# A nanobody against a helical face of Shinella DUF982

A methionine, flexible and nonpolar, sat among phenylalanines, leucines and arginines on a helical face of the target, the DUF982 domain-containing protein from Shinella. Every structure and binding outcome here was computed, and none was measured.

Target sequence: MRVPVLVDWPASVIVNLDELGGPQIVGSTREAAFLLMQFWPTRRGQAFGEALRLCADALDAHVDPKVARRAFLKAAEEAGIVVRLH

Starting nanobody (VHH): EVQLVESGGGVVQPGGSLRLSCAASGFTFSKYSLYWYRQAAGIERELIASILLFNMIYYVDSVKGRFTISRDNSENTMYLQMNSLRAEDTGLYYCASRSGYFGPKTENIDYWGQGTLVTVSS

That methionine was target M37. Numbering ran sequentially along each chain, without an antibody scheme. Each mutant was made from the best binder so far, the working design, and compared with it.

## The CDR3 and CDR2 loops

Judged against the starting design, E107→P in CDR3 was predicted to diminish binding. Proline removed a negative charge and restricted the backbone. Neither version could be placed reliably on the target, so no contact explained the loss.

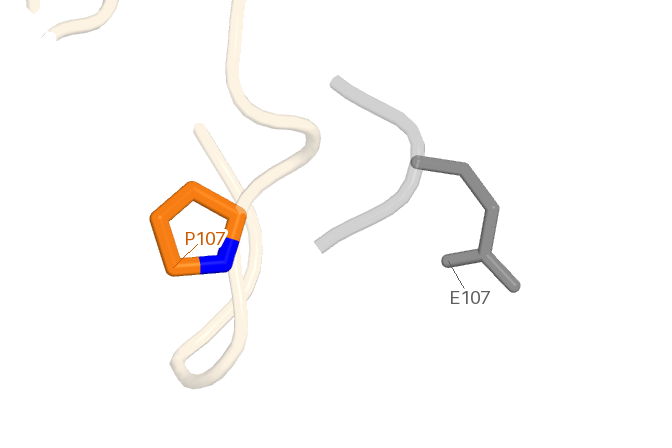
E107→P, with the old binder laid onto the new pose, the old side chain gray and the new orange; target residues, blue in close-ups, were too distant to draw. Throughout, dashed lines are the polar contacts of just the one model drawn; the description keeps to bonds found in a majority of the models.

Given Y58→V + E107→Y, the model expected diminished binding. CDR2 gave up an aromatic ring, while CDR3 gained one in place of an acid. The pose stayed uncertain, and the two effects could not be separated.

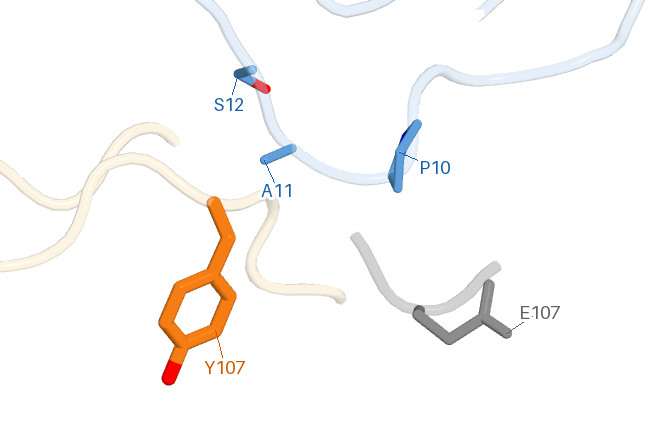
E107→Y near target P10, A11 and S12, with the old binder laid onto the new pose.

For L53→M in CDR2, the computed call was worse. Methionine kept the position nonpolar but replaced a branched side chain with a more flexible one. Leucine's shape may have mattered, though there was no dependable pose to check this against.

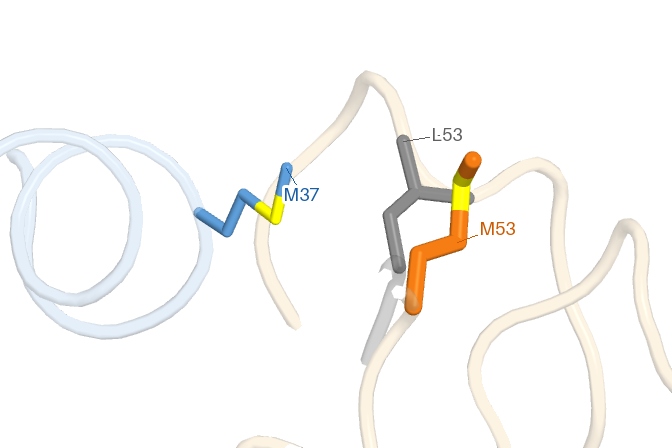
L53→M beside target M37.

If Y101→W + F102→G went ahead, the mutant was expected to match the working design as a binder. One CDR3 ring grew and its neighbour disappeared, without settling the pose. The mutations could have been harmless or could have offset each other, and the pair was not kept.

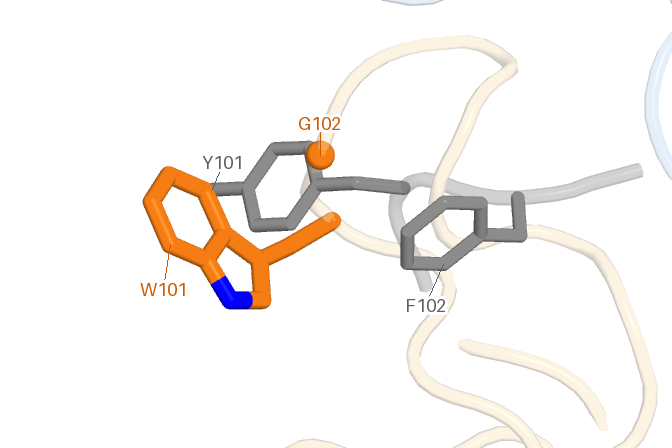
Y101→W + F102→G, with the old binder laid onto the new pose and no target residue close enough to draw.

Against the working design, S50→Y + R98→S conferred weaker predicted binding. A small polar CDR2 residue became bulky, and the base of CDR3 lost a positive charge. With the placement unresolved, neither change could be tied to a contact.

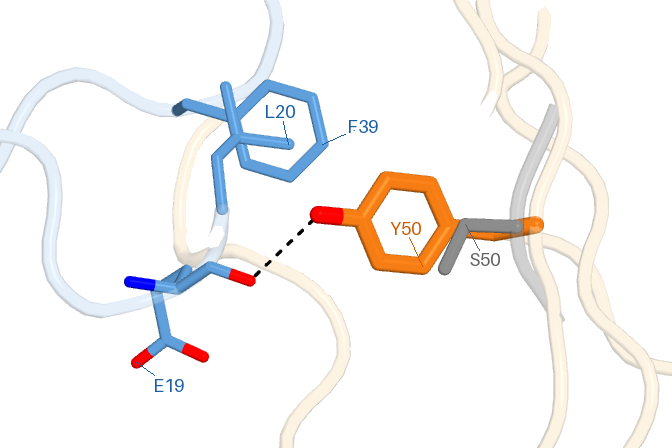
S50→Y near target E19, L20 and F39, with the old binder laid onto the new pose.

Given L53→F + F54→H, binding was expected to diminish. The pair put a rigid ring at CDR2 position 53 and a smaller, more polar ring at 54. Both replacements of L53 had now fared poorly, although here the histidine could have been responsible.

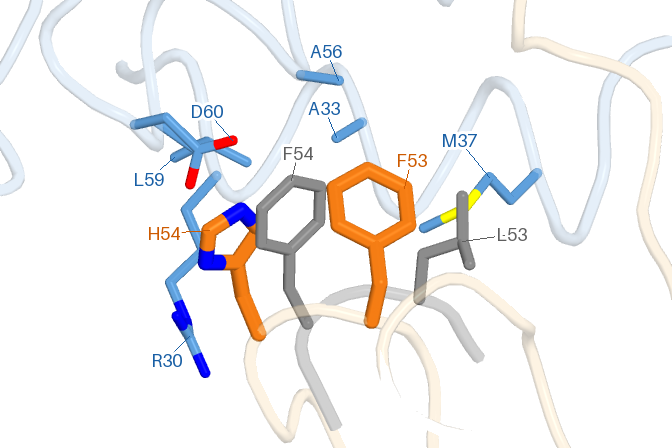
L53→F + F54→H among target R30, M37, A56, L59 and D60.

G100→K + N108→Y drew a computed call of worse. Lysine added length and charge where CDR3 had a flexible glycine, and tyrosine added bulk farther along. No trustworthy contacts were available to account for the result.

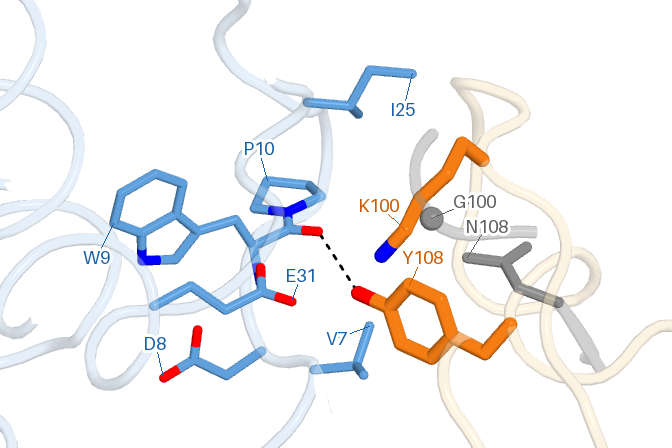
G100→K + N108→Y near target D8, W9, I25 and E31, with the old binder laid onto the new pose.

If L52→D + F102→N went ahead, the working design was predicted to remain the better binder. CDR2 and CDR3 each traded a hydrophobic side chain for one that favors water. Lost nonpolar surface was a plausible cause, but the pose was too uncertain to confirm it.

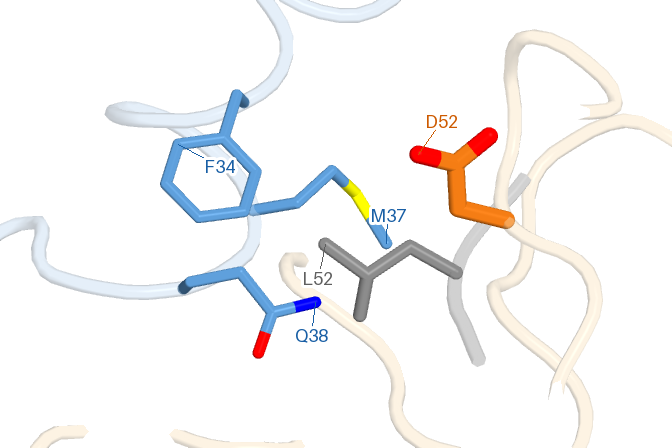
Binder L52→D beside target F34, M37 and Q38.

Judged against the working design, F102→L + G103→S lowered modelled binding. CDR3 lost a ring and a glycine, which can adopt turns that other residues resist. The binder still had no settled placement, leaving the cause open.

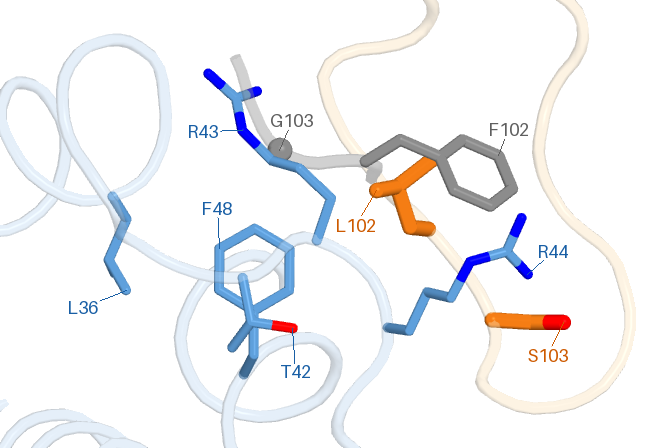
F102→L + G103→S near target L36, T42, R43, R44 and F48.

With S50→Q + P104→L, the model expected poorer binding. Glutamine lengthened a short polar side chain in CDR2, while leucine released proline's constraint on CDR3. Either might have disturbed loop shape, but no reliable structure showed it.

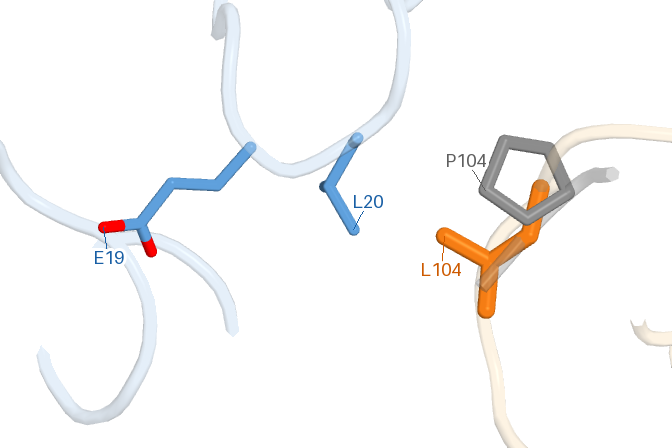
P104→L near target E19 and L20, with the old binder laid onto the new pose.

For M56→E + K105→A, the predicted call was worse. Both mutations made the binder more negative, adding an acid to CDR2 and removing a base from CDR3. The first also took away a nonpolar side chain. The unresolved pose could not distinguish these effects.

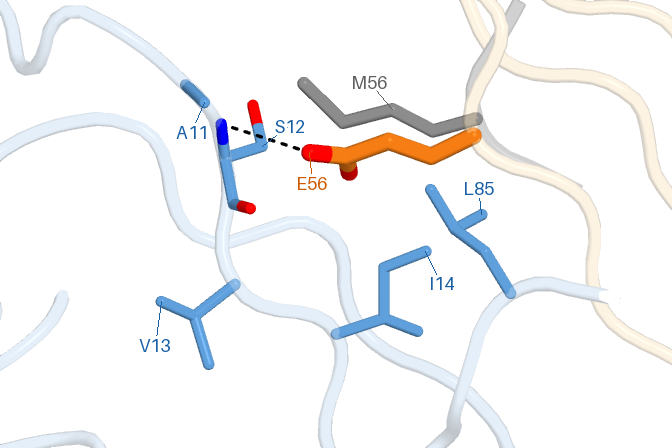
M56→E near target A11, V13, I14 and L85, with the old binder laid onto the new pose.

If F54→V + M56→E went ahead, the working design was expected to stay the stronger binder. CDR2 lost hydrophobic bulk at two nearby positions. Glutamate at 56 had now appeared in two poorer mutants, though never alone, and the starting sequence remained the working design.

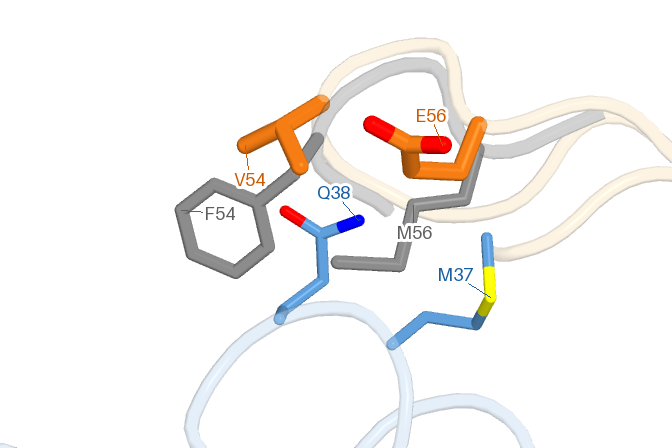
F54→V + M56→E near target M37 and Q38, with the old binder laid onto the new pose.

## CDR1 and its neighbouring loops

Judged against the working design, S33→N in CDR1 improved predicted binding. The nanobody now took a well-defined pose, in which N33 just grazed target M37. So light a contact hardly explained the gain, and the amide may instead have helped to organize the adjacent loops. The mutation was carried forward.

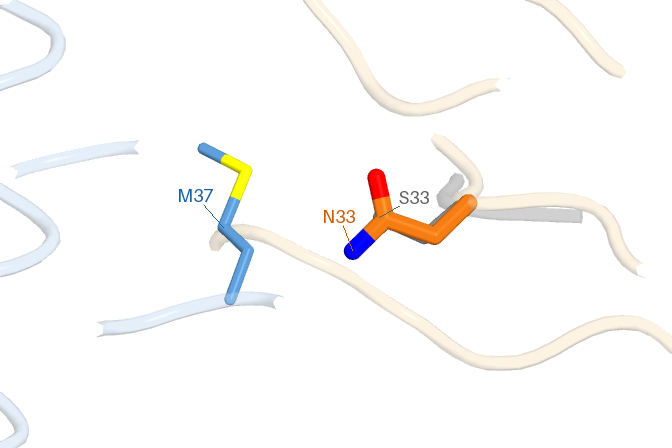
S33→N beside target M37.

Given M56→L + R98→N, the model expected greatly diminished binding. Binder M56 had nestled against target R30, A33, F34 and M37, while binder R98 had lain near the like charge of target R43. The mutant lost its defined pose despite removing that possible repulsion. Branched leucine may have fitted poorly where methionine could bend, though this mutant did not isolate it.

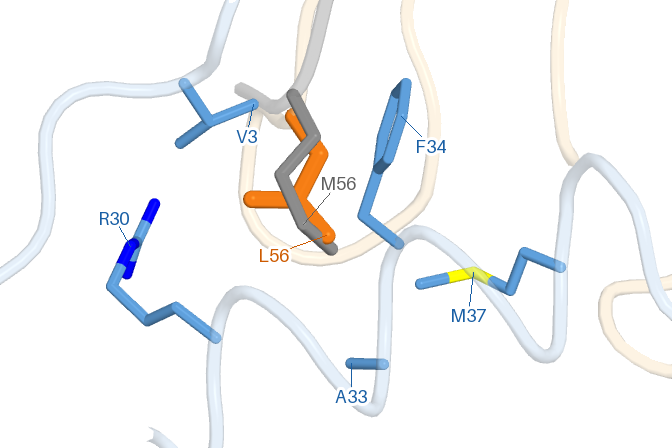
M56→L among target V3, R30, A33, F34 and M37.

For S50→N + L52→Y in CDR2, the computed call was far worse. Binder S50 had donated or accepted a hydrogen bond with target Q38, and binder L52 had rested on target F34 and M37. Both replacements were larger, and the pose became unreliable, suggesting that this patch had little spare room.

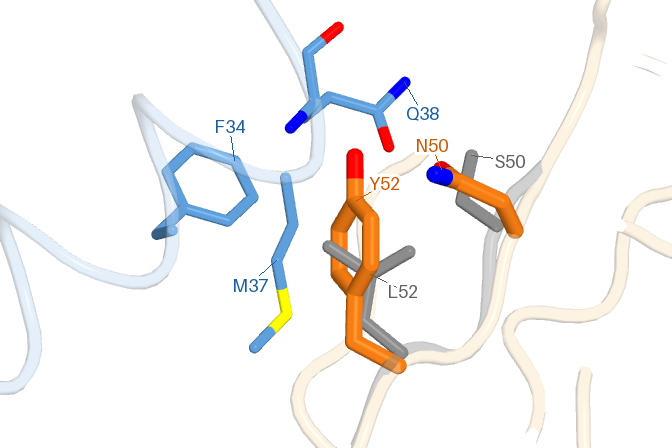
S50→N + L52→Y by target F34, M37 and Q38, with the mutant laid onto the earlier pose.

If N33→K + F54→Q went ahead, the working design was predicted to be much the better binder. Binder F54 had covered target M37, A56, L59 and D60, with a backbone hydrogen bond to R30. Glutamine removed that ring, while lysine put a charge where N33 had brushed target M37. Either could have suited the largely nonpolar patch poorly, and the mutant had no dependable placement.

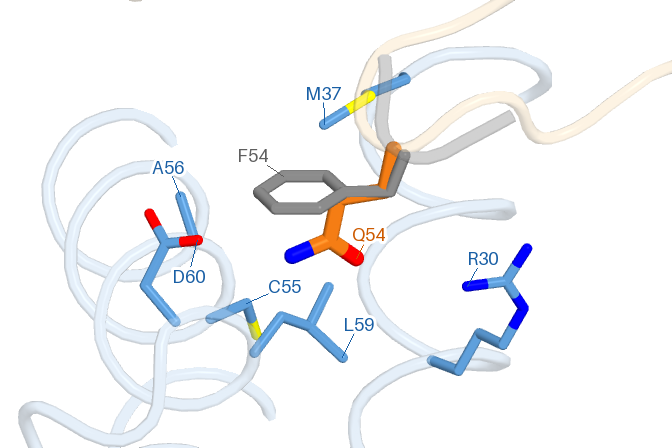
F54→Q by target R30, M37, A56, L59 and D60, with the mutant laid onto the earlier pose.

## CDR3 and the rim of the site

Against the working design, which still carried only S33→N, R98→Q left predicted binding about unchanged. Glutamine removed the positive charge near target R43 and made no lasting contact of its own. That repulsion therefore seemed to cost little, and the mutation was not kept.

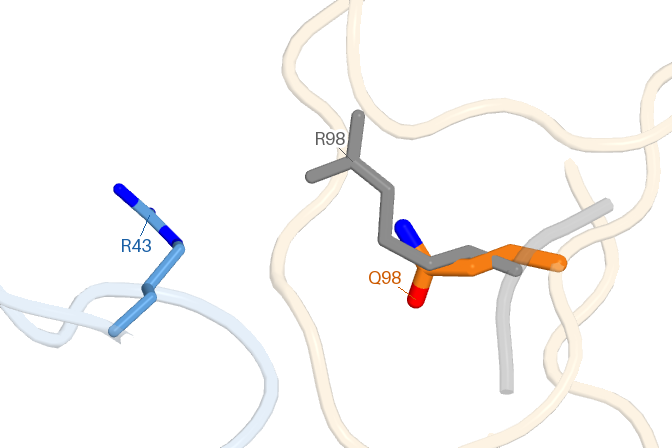
R98→Q beside target R43.

Given G100→M + F102→G, the model expected improved binding. Binder G100 had only skimmed target L52, whereas M100 lay against target M37, L52 and A56. Binder F102 had held no consistent contact, and G102 lightly met target M37 and R43. Binder Y101 also gained contact with target G49. Methionine plausibly filled a nonpolar gap while glycine let the loop settle, but neither was tested alone. Both were carried forward.

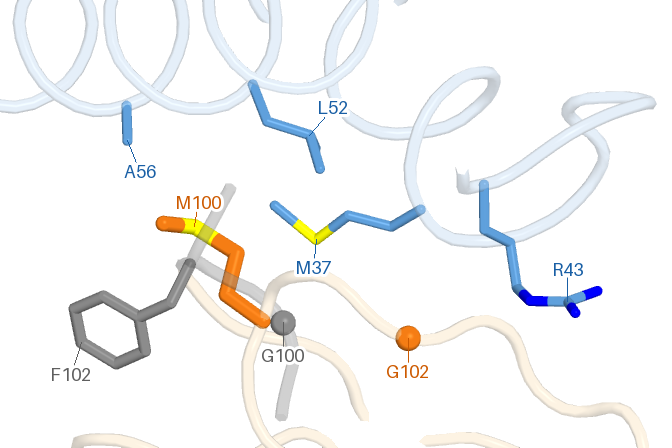
G100→M + F102→G among target M37, R43, L52 and A56.

For N55→D + R98→N, the computed call was far better. CDR2 position 55 only grazed target R30 before and after, and position 98 had no steady partner in either design. Elsewhere, binder Y101 gained contact with target F48. The direct contacts did not explain so large a gain, though a more negative binder may have suited a site bearing R30 and R43. Both mutations were kept. Since R98→N was tolerated here, M56→L became the likelier cause of the earlier loss.

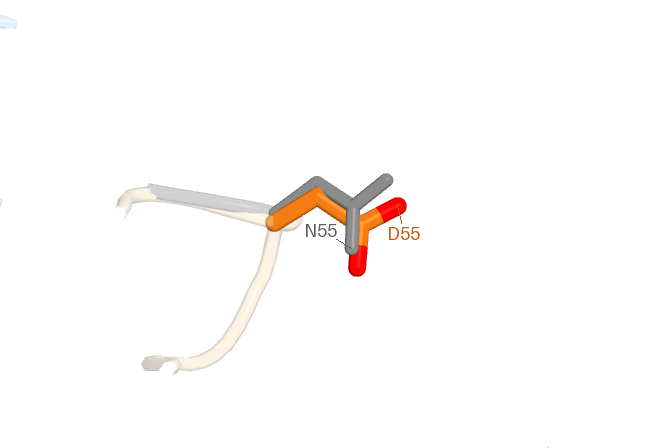
N55→D, with no target residue close enough to draw.

## The helical face as a whole

The best design overall carried S33→N + N55→D + R98→N + G100→M + F102→G. It was predicted to bind far better than the start, with a confidently modelled interface.

Final nanobody: EVQLVESGGGVVQPGGSLRLSCAASGFTFSKYNLYWYRQAAGIERELIASILLFDMIYYVDSVKGRFTISRDNSENTMYLQMNSLRAEDTGLYYCASNSMYGGPKTENIDYWGQGTLVTVSS

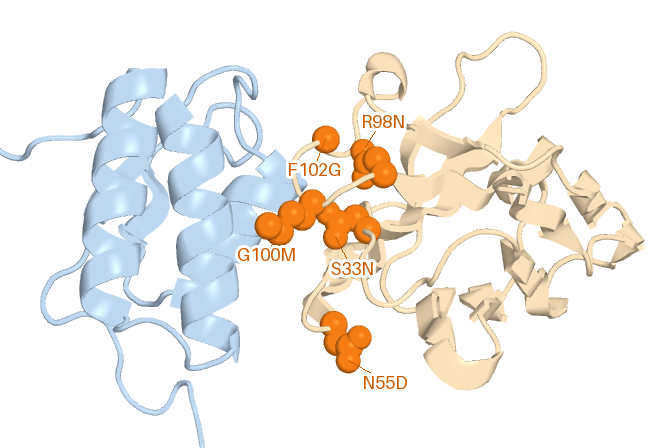
The whole final complex, with the target pale blue, the binder pale orange and the side chains that differ from the start as orange spheres.

The predictions favored a nonpolar collar around target M37, formed by binder L52, L53, M56 and M100, with leucines at the first two positions and flexible methionines at the others. Aromatic rings extended the interface: binder F54 lay on target A56, L59 and D60, binder Y58 on target F34, Q38 and F39, and binder Y101 on target F48, G49 and L52. Backbone hydrogen bonds linked F54 to target R30 and Y101 to target R43. Target Q38 formed a hydrogen bond with the small binder S50 and also supported binder P104.

Around that core, the predictions favored asparagine at binder position 33 and, as parts of paired changes, glycine at 102, aspartate at 55 and asparagine at 98. They disfavored methionine at 53 and proline at 107, each tested alone. On the less certain evidence of double mutants, they also argued against enlarging binder positions 50 and 52, replacing M56, removing the rings at 54 and 58, or placing charged side chains next to target M37.